How can a small protein grip a surface that mixes greasy side chains, charges and strand backbone? The target, a bacterial HTH asnC-type domain-containing protein, offers all three: M118, Y121 and Y130 sit on helices alongside E119 and E122, next to a strand carrying F138, K139 and V142.

Target: MKNFTPDAFDYAILDAVQADNKVPLRELAERVNLSTAAVQRRIRRLEDEGVITRNIAVIEPHRVGLPITIAVEVTMERTHIDELDAMRALLTAAPEVQQCYYVTGEADFVLIVLVETMEQYEALARRLFYDNRNVKTFKSMVTLDRVKVGLSVDLSERIPKSGNRFWAPNARPD

Starting 68-residue minibinder: MTEAERYADEIERRLKEKLGDQVRVEQYKEGGYVVIDLINPKTGFVLPLLRADIENFDPASAFASNKR

The two are predicted to dock like this:
């Protein structure tokens, strides 16, 4: 919903659950100074309003046989909407593509790809790029280290600082 | 040894450490550039990886493109 705005309690809840979605409800309630019922209602509303979109496990790729991460920059021959929509669909459907961004600049798409072997990447590049007449060029960047990988968002400016932790002028404790 | 060549040597070392014998790492000079290609030793498939300008070295722009 476009008009929903999280309050300070909501942001504190979001910050806690993005770090550990298995934090016990009672512990979370104590941290944010709400009843467990109020926290549960707020979490449901955050989900219903689309602020929390999914609850997922984060998997370490090398521990599950996917040790190779490749960043790819793709430049298209043409940028008409039909060609871009077709490429978006192709990239969305490719299970090896973990992330895909349509970007400004010289490249049109930036991808994060996870594969087991370089032979698997070769097959993927043939399928997505070499066999695709609308792809002009692509750059492959084999990652040497996954220095920082995550989906967290910084909520620190939306949560009251120390010394005024319980202040929430527009919040309604439930 | 130029800055580009030192950079390419370090990249090659780290690629061999990460990829082992899955690829052959070929480093060579071509047209004022230091180049690294990854080669599938069984098929001969070439993945261009690095192309570093020796005289105007900039690590941010040293990656190679695959042409269609």
């Amino acid at each position: 919903m476009k008009n929903f705005t999280p309050d300070a309690f909501d942001y504190a809840i979001l910050d806690a659950v993005q770090a550990d979605n298995k934090v016990p409800l009672r512990e979370l309630a104590e941290r944010v100074n709400l009843s467990t019922a109020a926290v549960q209602r707020r979490i449901r509303r955050l989900e219903d309003e689309g602020v929390i979109t999914r609850n997922i496990a984060v998997i370490e790729p090398h521990r599950v046989g996917l040790p190779i991460t490749i960043a790819v920059e793709v430049t298209m021959e043409r940028t008409h909407i039909d060609e871009l929509d077709a490429m978006r669909a192709l990239l969305t459907a490719a299970p090896e593509v973990q992330q895909c961004y349509y970007v400004t600049g010289e490249a049109d798409f930036v991808l994060i790809v996870l594969v087991e072997t370089m032979e698997q990447y070769e097959a993927l590049a043939r399928r997505l790029f070499y066999d695709n007449r609308n792809v002009k060029t692509f750059k492959s960047m084999v990652t040497l280290d996954r220095v920082k990988v995550g989906l967290s968002v910084d909520l620190s400016e939306r949560i009251p600082k120390s010394g005024n932790r319980f202040w929430a002028p527009n919040a309604r404790p439930d | 040894m130029t800055e580009a060549e030192r950079y390419a040597d370090e990249i090659e070392r780290r690629l061999k450490e990460k990829l082992g014998d899955q690829v052959r790492v070929e480093q060579y000079k071509e047209g004022g550039y230091v180049v690294i290609d990854l080669i599938n030793p069984k098929t001969g498939f070439v993945l261009p990886l690095l192309r570093a300008d020796i005289e105007n070295f900039d690590p941010a722009s040293a990656f190679a493109s695959n042409k269609r």

Every structure and binding effect here is computed, not measured. Mutations are always in the binder, residues numbered above 68 are the target's, and the target's P67 and I68 are flagged as such. Each variant is built on and compared with the incumbent, the best design so far.

Problem. Helix residue L15 rests on V142 and L144, and loop residue S65 on K139. Is binding preserved in the L15R, S65N variant?

Solution. No, predicted binding falls sharply, and no reliable pose emerges. A charge against two greasy side chains is a plausible cause, though S65N may contribute.

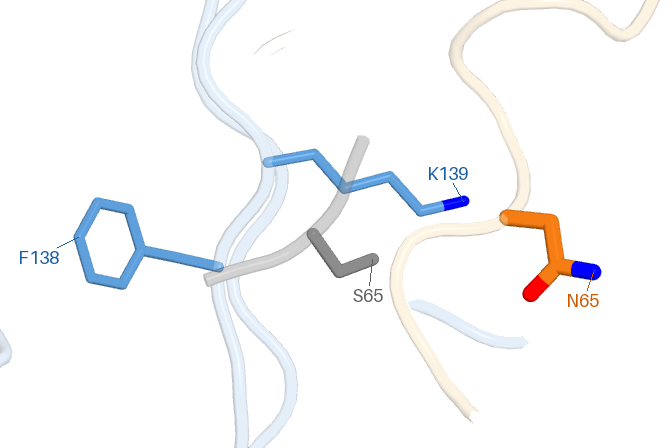
S65N near F138 and K139, overlaid on the earlier pose, with the old side chain gray, the new orange and the target blue. Throughout, dashed lines are the polar contacts of just the one model drawn; the text goes by what most predictions agree on, which may be fewer bonds.

Problem. Strand residue L49 touches S140 and V142, while terminal R68 hydrogen-bonds to the backbone of Y130 and K136. Which way does L49V, R68H move binding?

Solution. Neither way, in the model. The shorter V49 only grazes its partners, and H68 adds hydrogen bonds to the N132 and V135 backbone, so loss and gain may cancel.

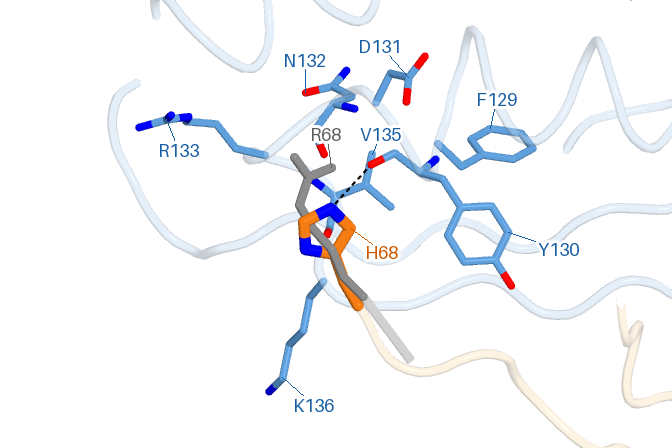
R68H beside Y130, N132, V135 and K136.

Problem. Loop residue F63 lies on M141, and R68 bonds to the target's backbone. Does F63Y, R68E bind better or worse?

Solution. About the same, by prediction. Y63 shifts to K139 and E68 nearly loses contact, while binder K67 gains a bond to the F129 backbone. Arginine seems dispensable at 68.

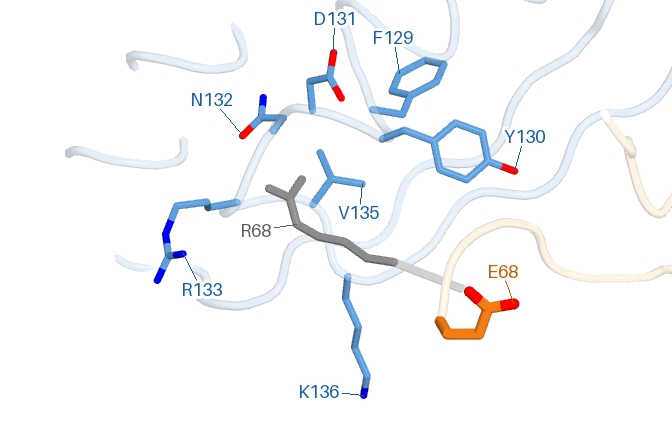
R68E near Y130 and K136.

Problem. Helix residue K18 bonds to the backbone of target P67 and touches T143 and L144; strand residue F45 covers E122, R126 and Y130. What is the effect of K18L, F45G?

Solution. Unfavourable: predicted binding suffers and the pose is uncertain. Leucine cannot make lysine's hydrogen bond and glycine removes the ring, so either could be responsible.

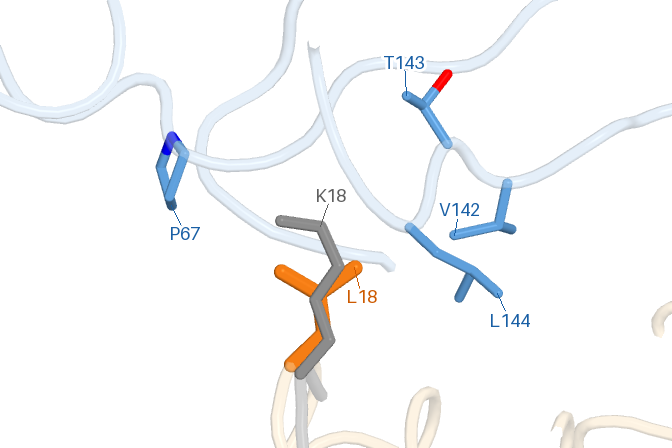
K18L near target P67, T143 and L144.

Problem. Helix residue R14 leans on L144, and R68 bonds to Y130 and K136. Would skipping R14K, R68F mean missing a better binder?

Solution. No, expected binding is about the same. K14 still reaches L144, and F68 trades hydrogen bonds for contact with Y130.

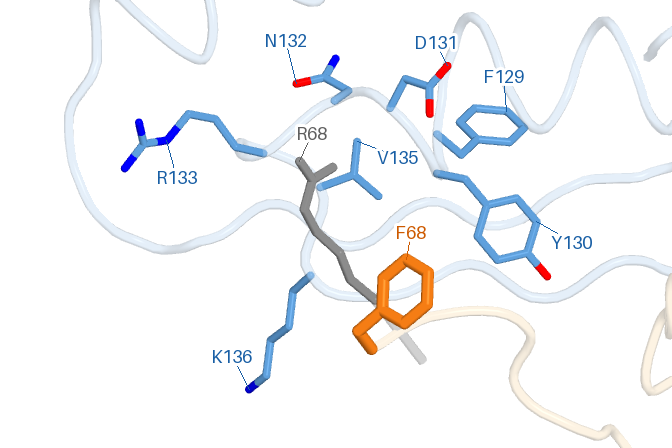
R68F near Y130 and K136.

Problem. Does binding survive R68Y alone, replacing the arginine that bonds to Y130 and K136?

Solution. Yes, it is essentially preserved in the model. Y68 only brushes K136, suggesting that arginine's bonds add little.

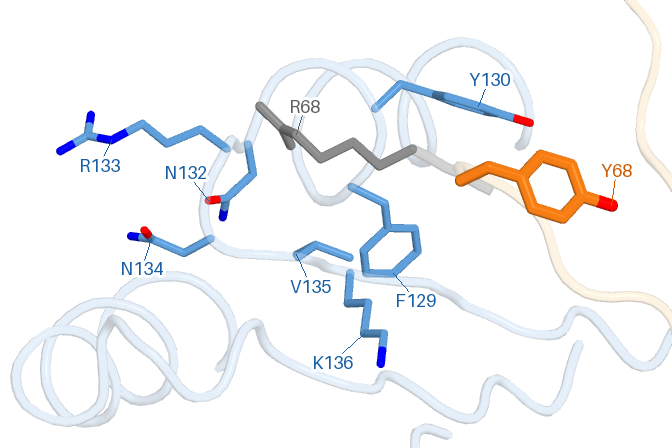
R68Y near Y130, V135 and K136.

Problem. R14 touches L144 and S65 touches K139. In which direction does R14E, S65F shift binding?

Solution. No shift is predicted. Both new residues keep those partners, although F63 leaves M141. Tolerance of a charge reversal suggests that position 14 contributes mainly its carbon chain.

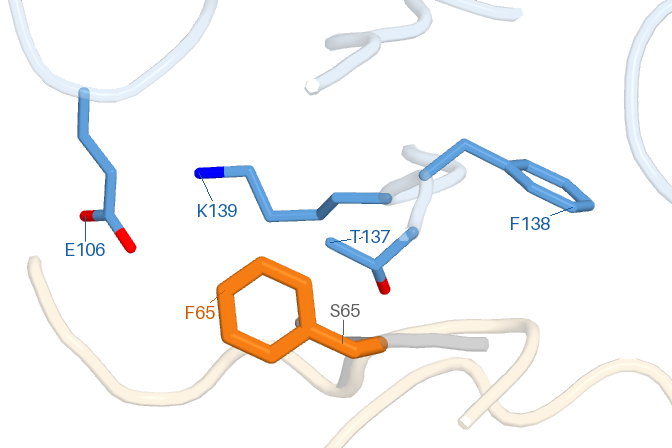
S65F near T137, F138 and K139.

Problem. Strand residue N40 hydrogen-bonds to E122, and R68 to Y130 and K136. Is N40F, R68V a better or worse binder?

Solution. Far better, by prediction, and it becomes the incumbent. F40 lies on M118 and E122. V68 keeps the backbone bond to K136 and nestles against F129, Y130, V135 and F138. Salt bridges also appear from R14 to D145 and K42 to E119. Covering greasy surface probably helps, but neither mutation is tested alone.

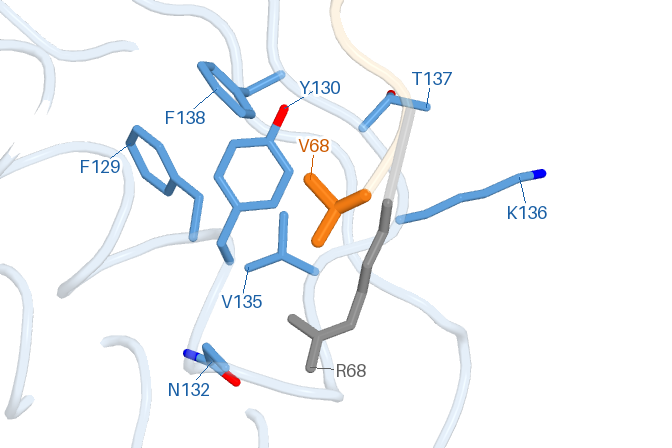
R68V among F129, Y130, V135, K136 and F138.

Problem. On one binder strand, L47 contacts Y121 and S140, and L49 contacts S140 and V142. How does L47I, L49I affect binding?

Solution. Favourably: predicted binding improves, and both mutations are kept. I47 touches Y121 and F138, while I49 makes little contact. Isoleucine's β-branched side chain suits strands, which may steady this one.

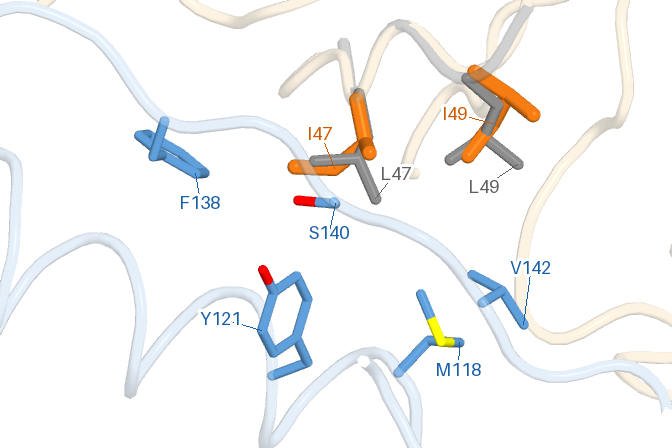
L47I and L49I facing Y121, F138, S140 and V142.

Problem. Loop residue A64 only grazes K139. Would leaving out A64P forfeit a better binder?

Solution. Yes, it is predicted to bind better and becomes the incumbent. P64 is equally aloof, but F63 gains a backbone hydrogen bond to K139 as a few packing contacts lapse. Proline may stiffen the loop in a useful shape.

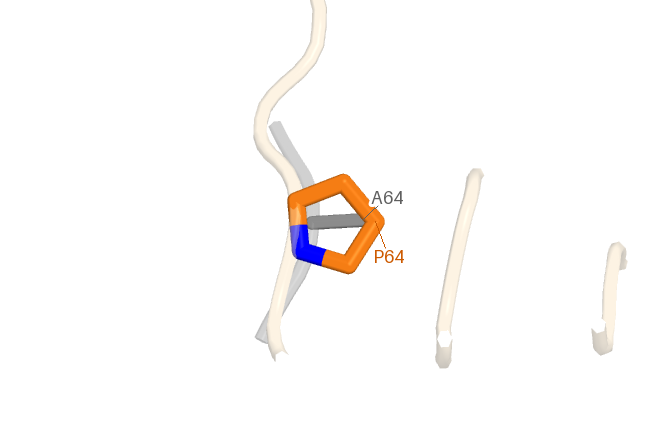
A64P, with no target residue close enough to draw.

Problem. L15 sits on V142 and L144, and F45 on E122 and Y130. Is binding maintained with L15F, F45L?

Solution. No, predicted binding is greatly reduced, without a dependable pose. A ring may crowd position 15, or leucine may cover too little at 45.

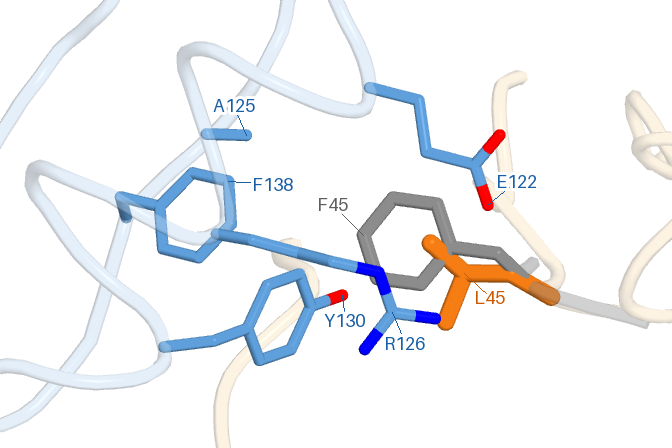
F45L near E122, R126 and Y130.

Problem. Helix residue L19 meets target I68, M118 and V142, and F40 meets M118 and E122. Which way does L19M, F40M take binding?

Solution. Steeply downward, in the model. Both methionines keep those partners and M40 adds E119, so contacts do not explain the loss. Flexible chains may fit less snugly.

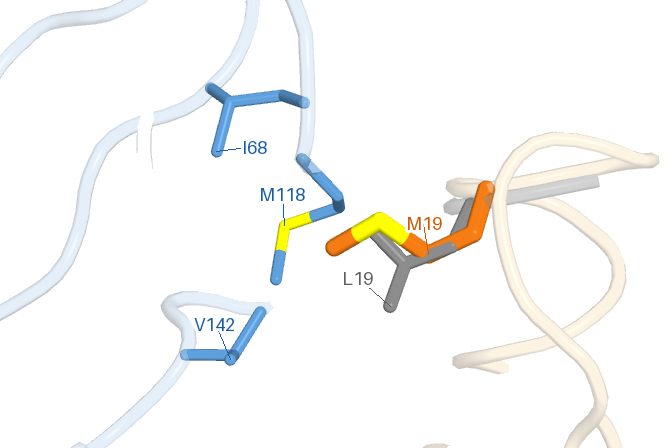
L19M against target I68, M118 and V142.

Problem. L19 occupies the greasy patch around M118, and F45 covers E122 and Y130. Does L19K, F45L bind better or worse?

Solution. Far worse, by prediction, with no trustworthy pose. Burying lysine is probably costly, but F45L also appears in an earlier steep decline.

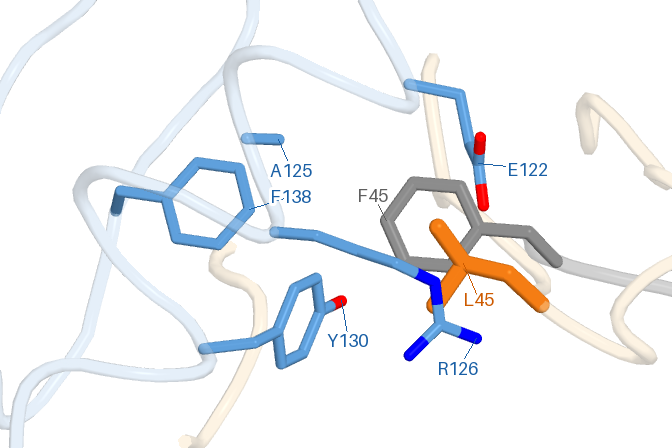
F45L beside E122, A125 and Y130.

Problem. L19 contacts target I68, M118 and V142, and I47 contacts Y121 and S140. What does L19M, I47L do?

Solution. Predicted binding suffers badly. M19 loses target I68, while L47 keeps both partners. L19M is now common to two large losses, which makes it a suspect without isolating it.

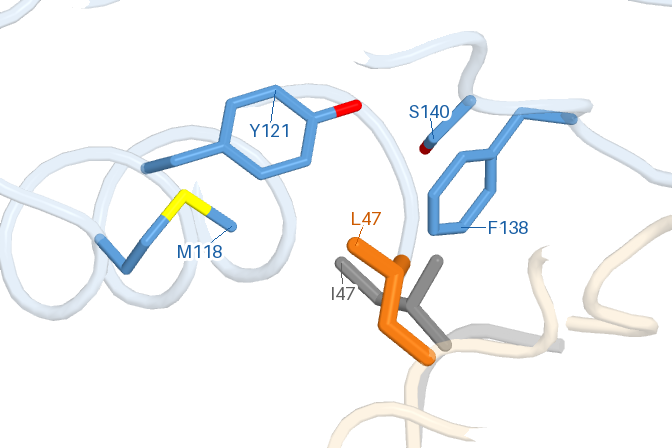
I47L near Y121, F138 and S140.

Problem. In the binder's loops, V23 touches M118, and K67 skims Y130, K136 and T137. Would omitting V23L, K67E overlook a better binder?

Solution. No, expected binding declines. Both positions keep their contacts, but Q22 stops packing against M118, perhaps displaced by the larger leucine.

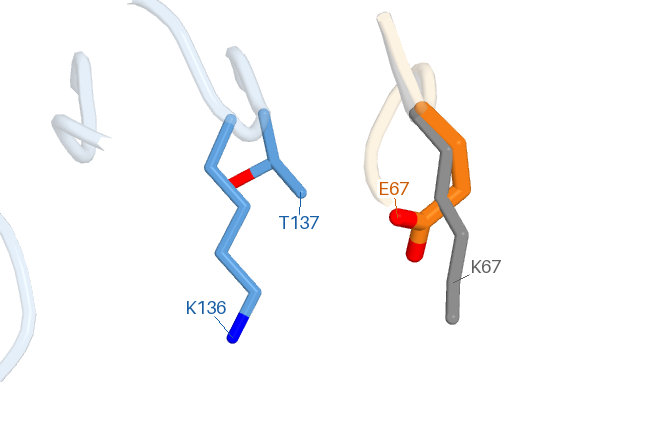
K67E near K136 and T137.

Problem. L19 and F40 both press on M118. Does binding hold up with L19F, F40P?

Solution. No, predicted binding drops steeply and the pose is unresolved. Phenylalanine may overfill position 19, and proline removes both a ring and a strand's backbone hydrogen-bond donor.

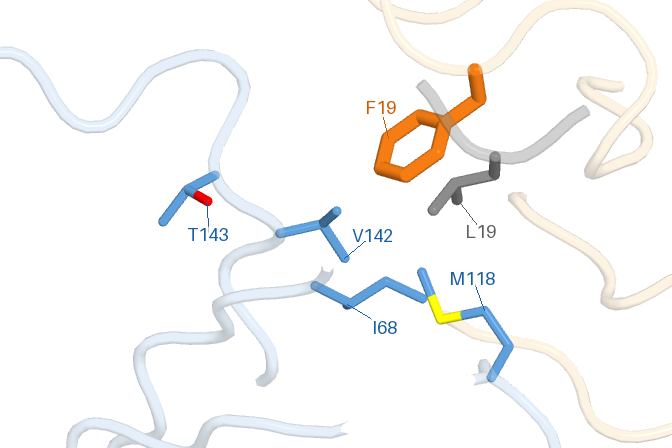
L19F near target I68, M118 and V142.

Problem. Binder K67 makes only glancing contact with Y130, K136 and T137. In which direction does K67P move binding?

Solution. Far downward, by prediction. The proline's contacts are just as faint, but N66 loses its hydrogen bond to Y130. Proline may distort the stretch where N66 and V68 pair with the target's backbone.

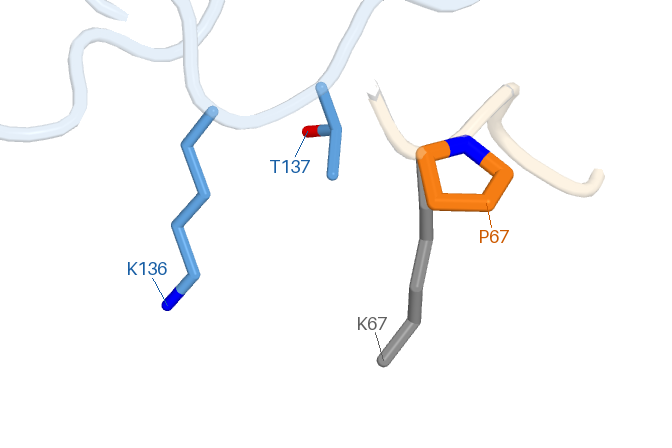
K67P beside K136 and T137.

Problem. F63 bonds through its backbone to K139, which S65 also touches. Is F63L, S65D better or worse?

Solution. Much worse, in the model, even though D65 forms a salt bridge with K139. L63 touches K139 and M141 but lacks the backbone bond, a loss that may outweigh an exposed charge pair.

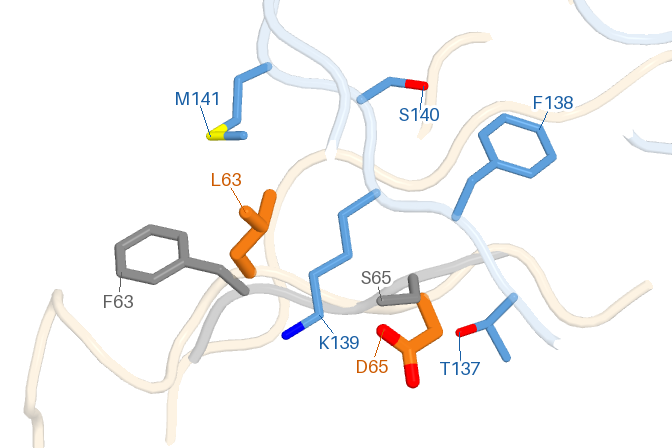
S65D and F63L near T137, K139 and M141.

The best design carries N40F, L47I, L49I, A64P and R68V. It has a confidently modelled interface and is predicted to bind far better than the start.

Final design: MTEAERYADEIERRLKEKLGDQVRVEQYKEGGYVVIDLIFPKTGFVIPILRADIENFDPASAFPSNKV

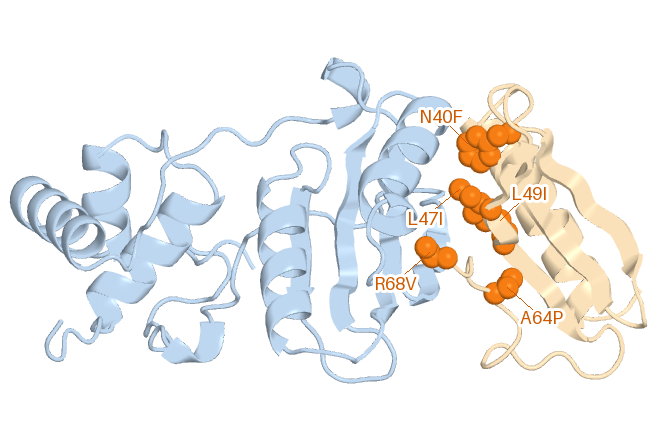
The final complex, target pale blue and binder pale orange, with side chains that differ from the start as orange spheres.

What does this target want? The predictions favor hydrophobic side chains of well-matched size: leucines at 15 and 19 against the patch formed by target I68, M118, V142 and L144, phenylalanine at 40 over M118 and at 45 over Y130, and isoleucines on the strand at 47 and 49. They also favor a tail that hydrogen-bonds to the target's backbone through F63, N66 and V68, with proline at 64 and valine tucked beside F129 and F138. K18 and K42 supply polar contacts, while position 14 appears tolerant.

The predictions disfavor proline at 67 and, less certainly because those mutations come in pairs, charge or altered shape at 15 and 19 and loss of the rings at 40 and 45. An added salt bridge is no guarantee of better predicted binding.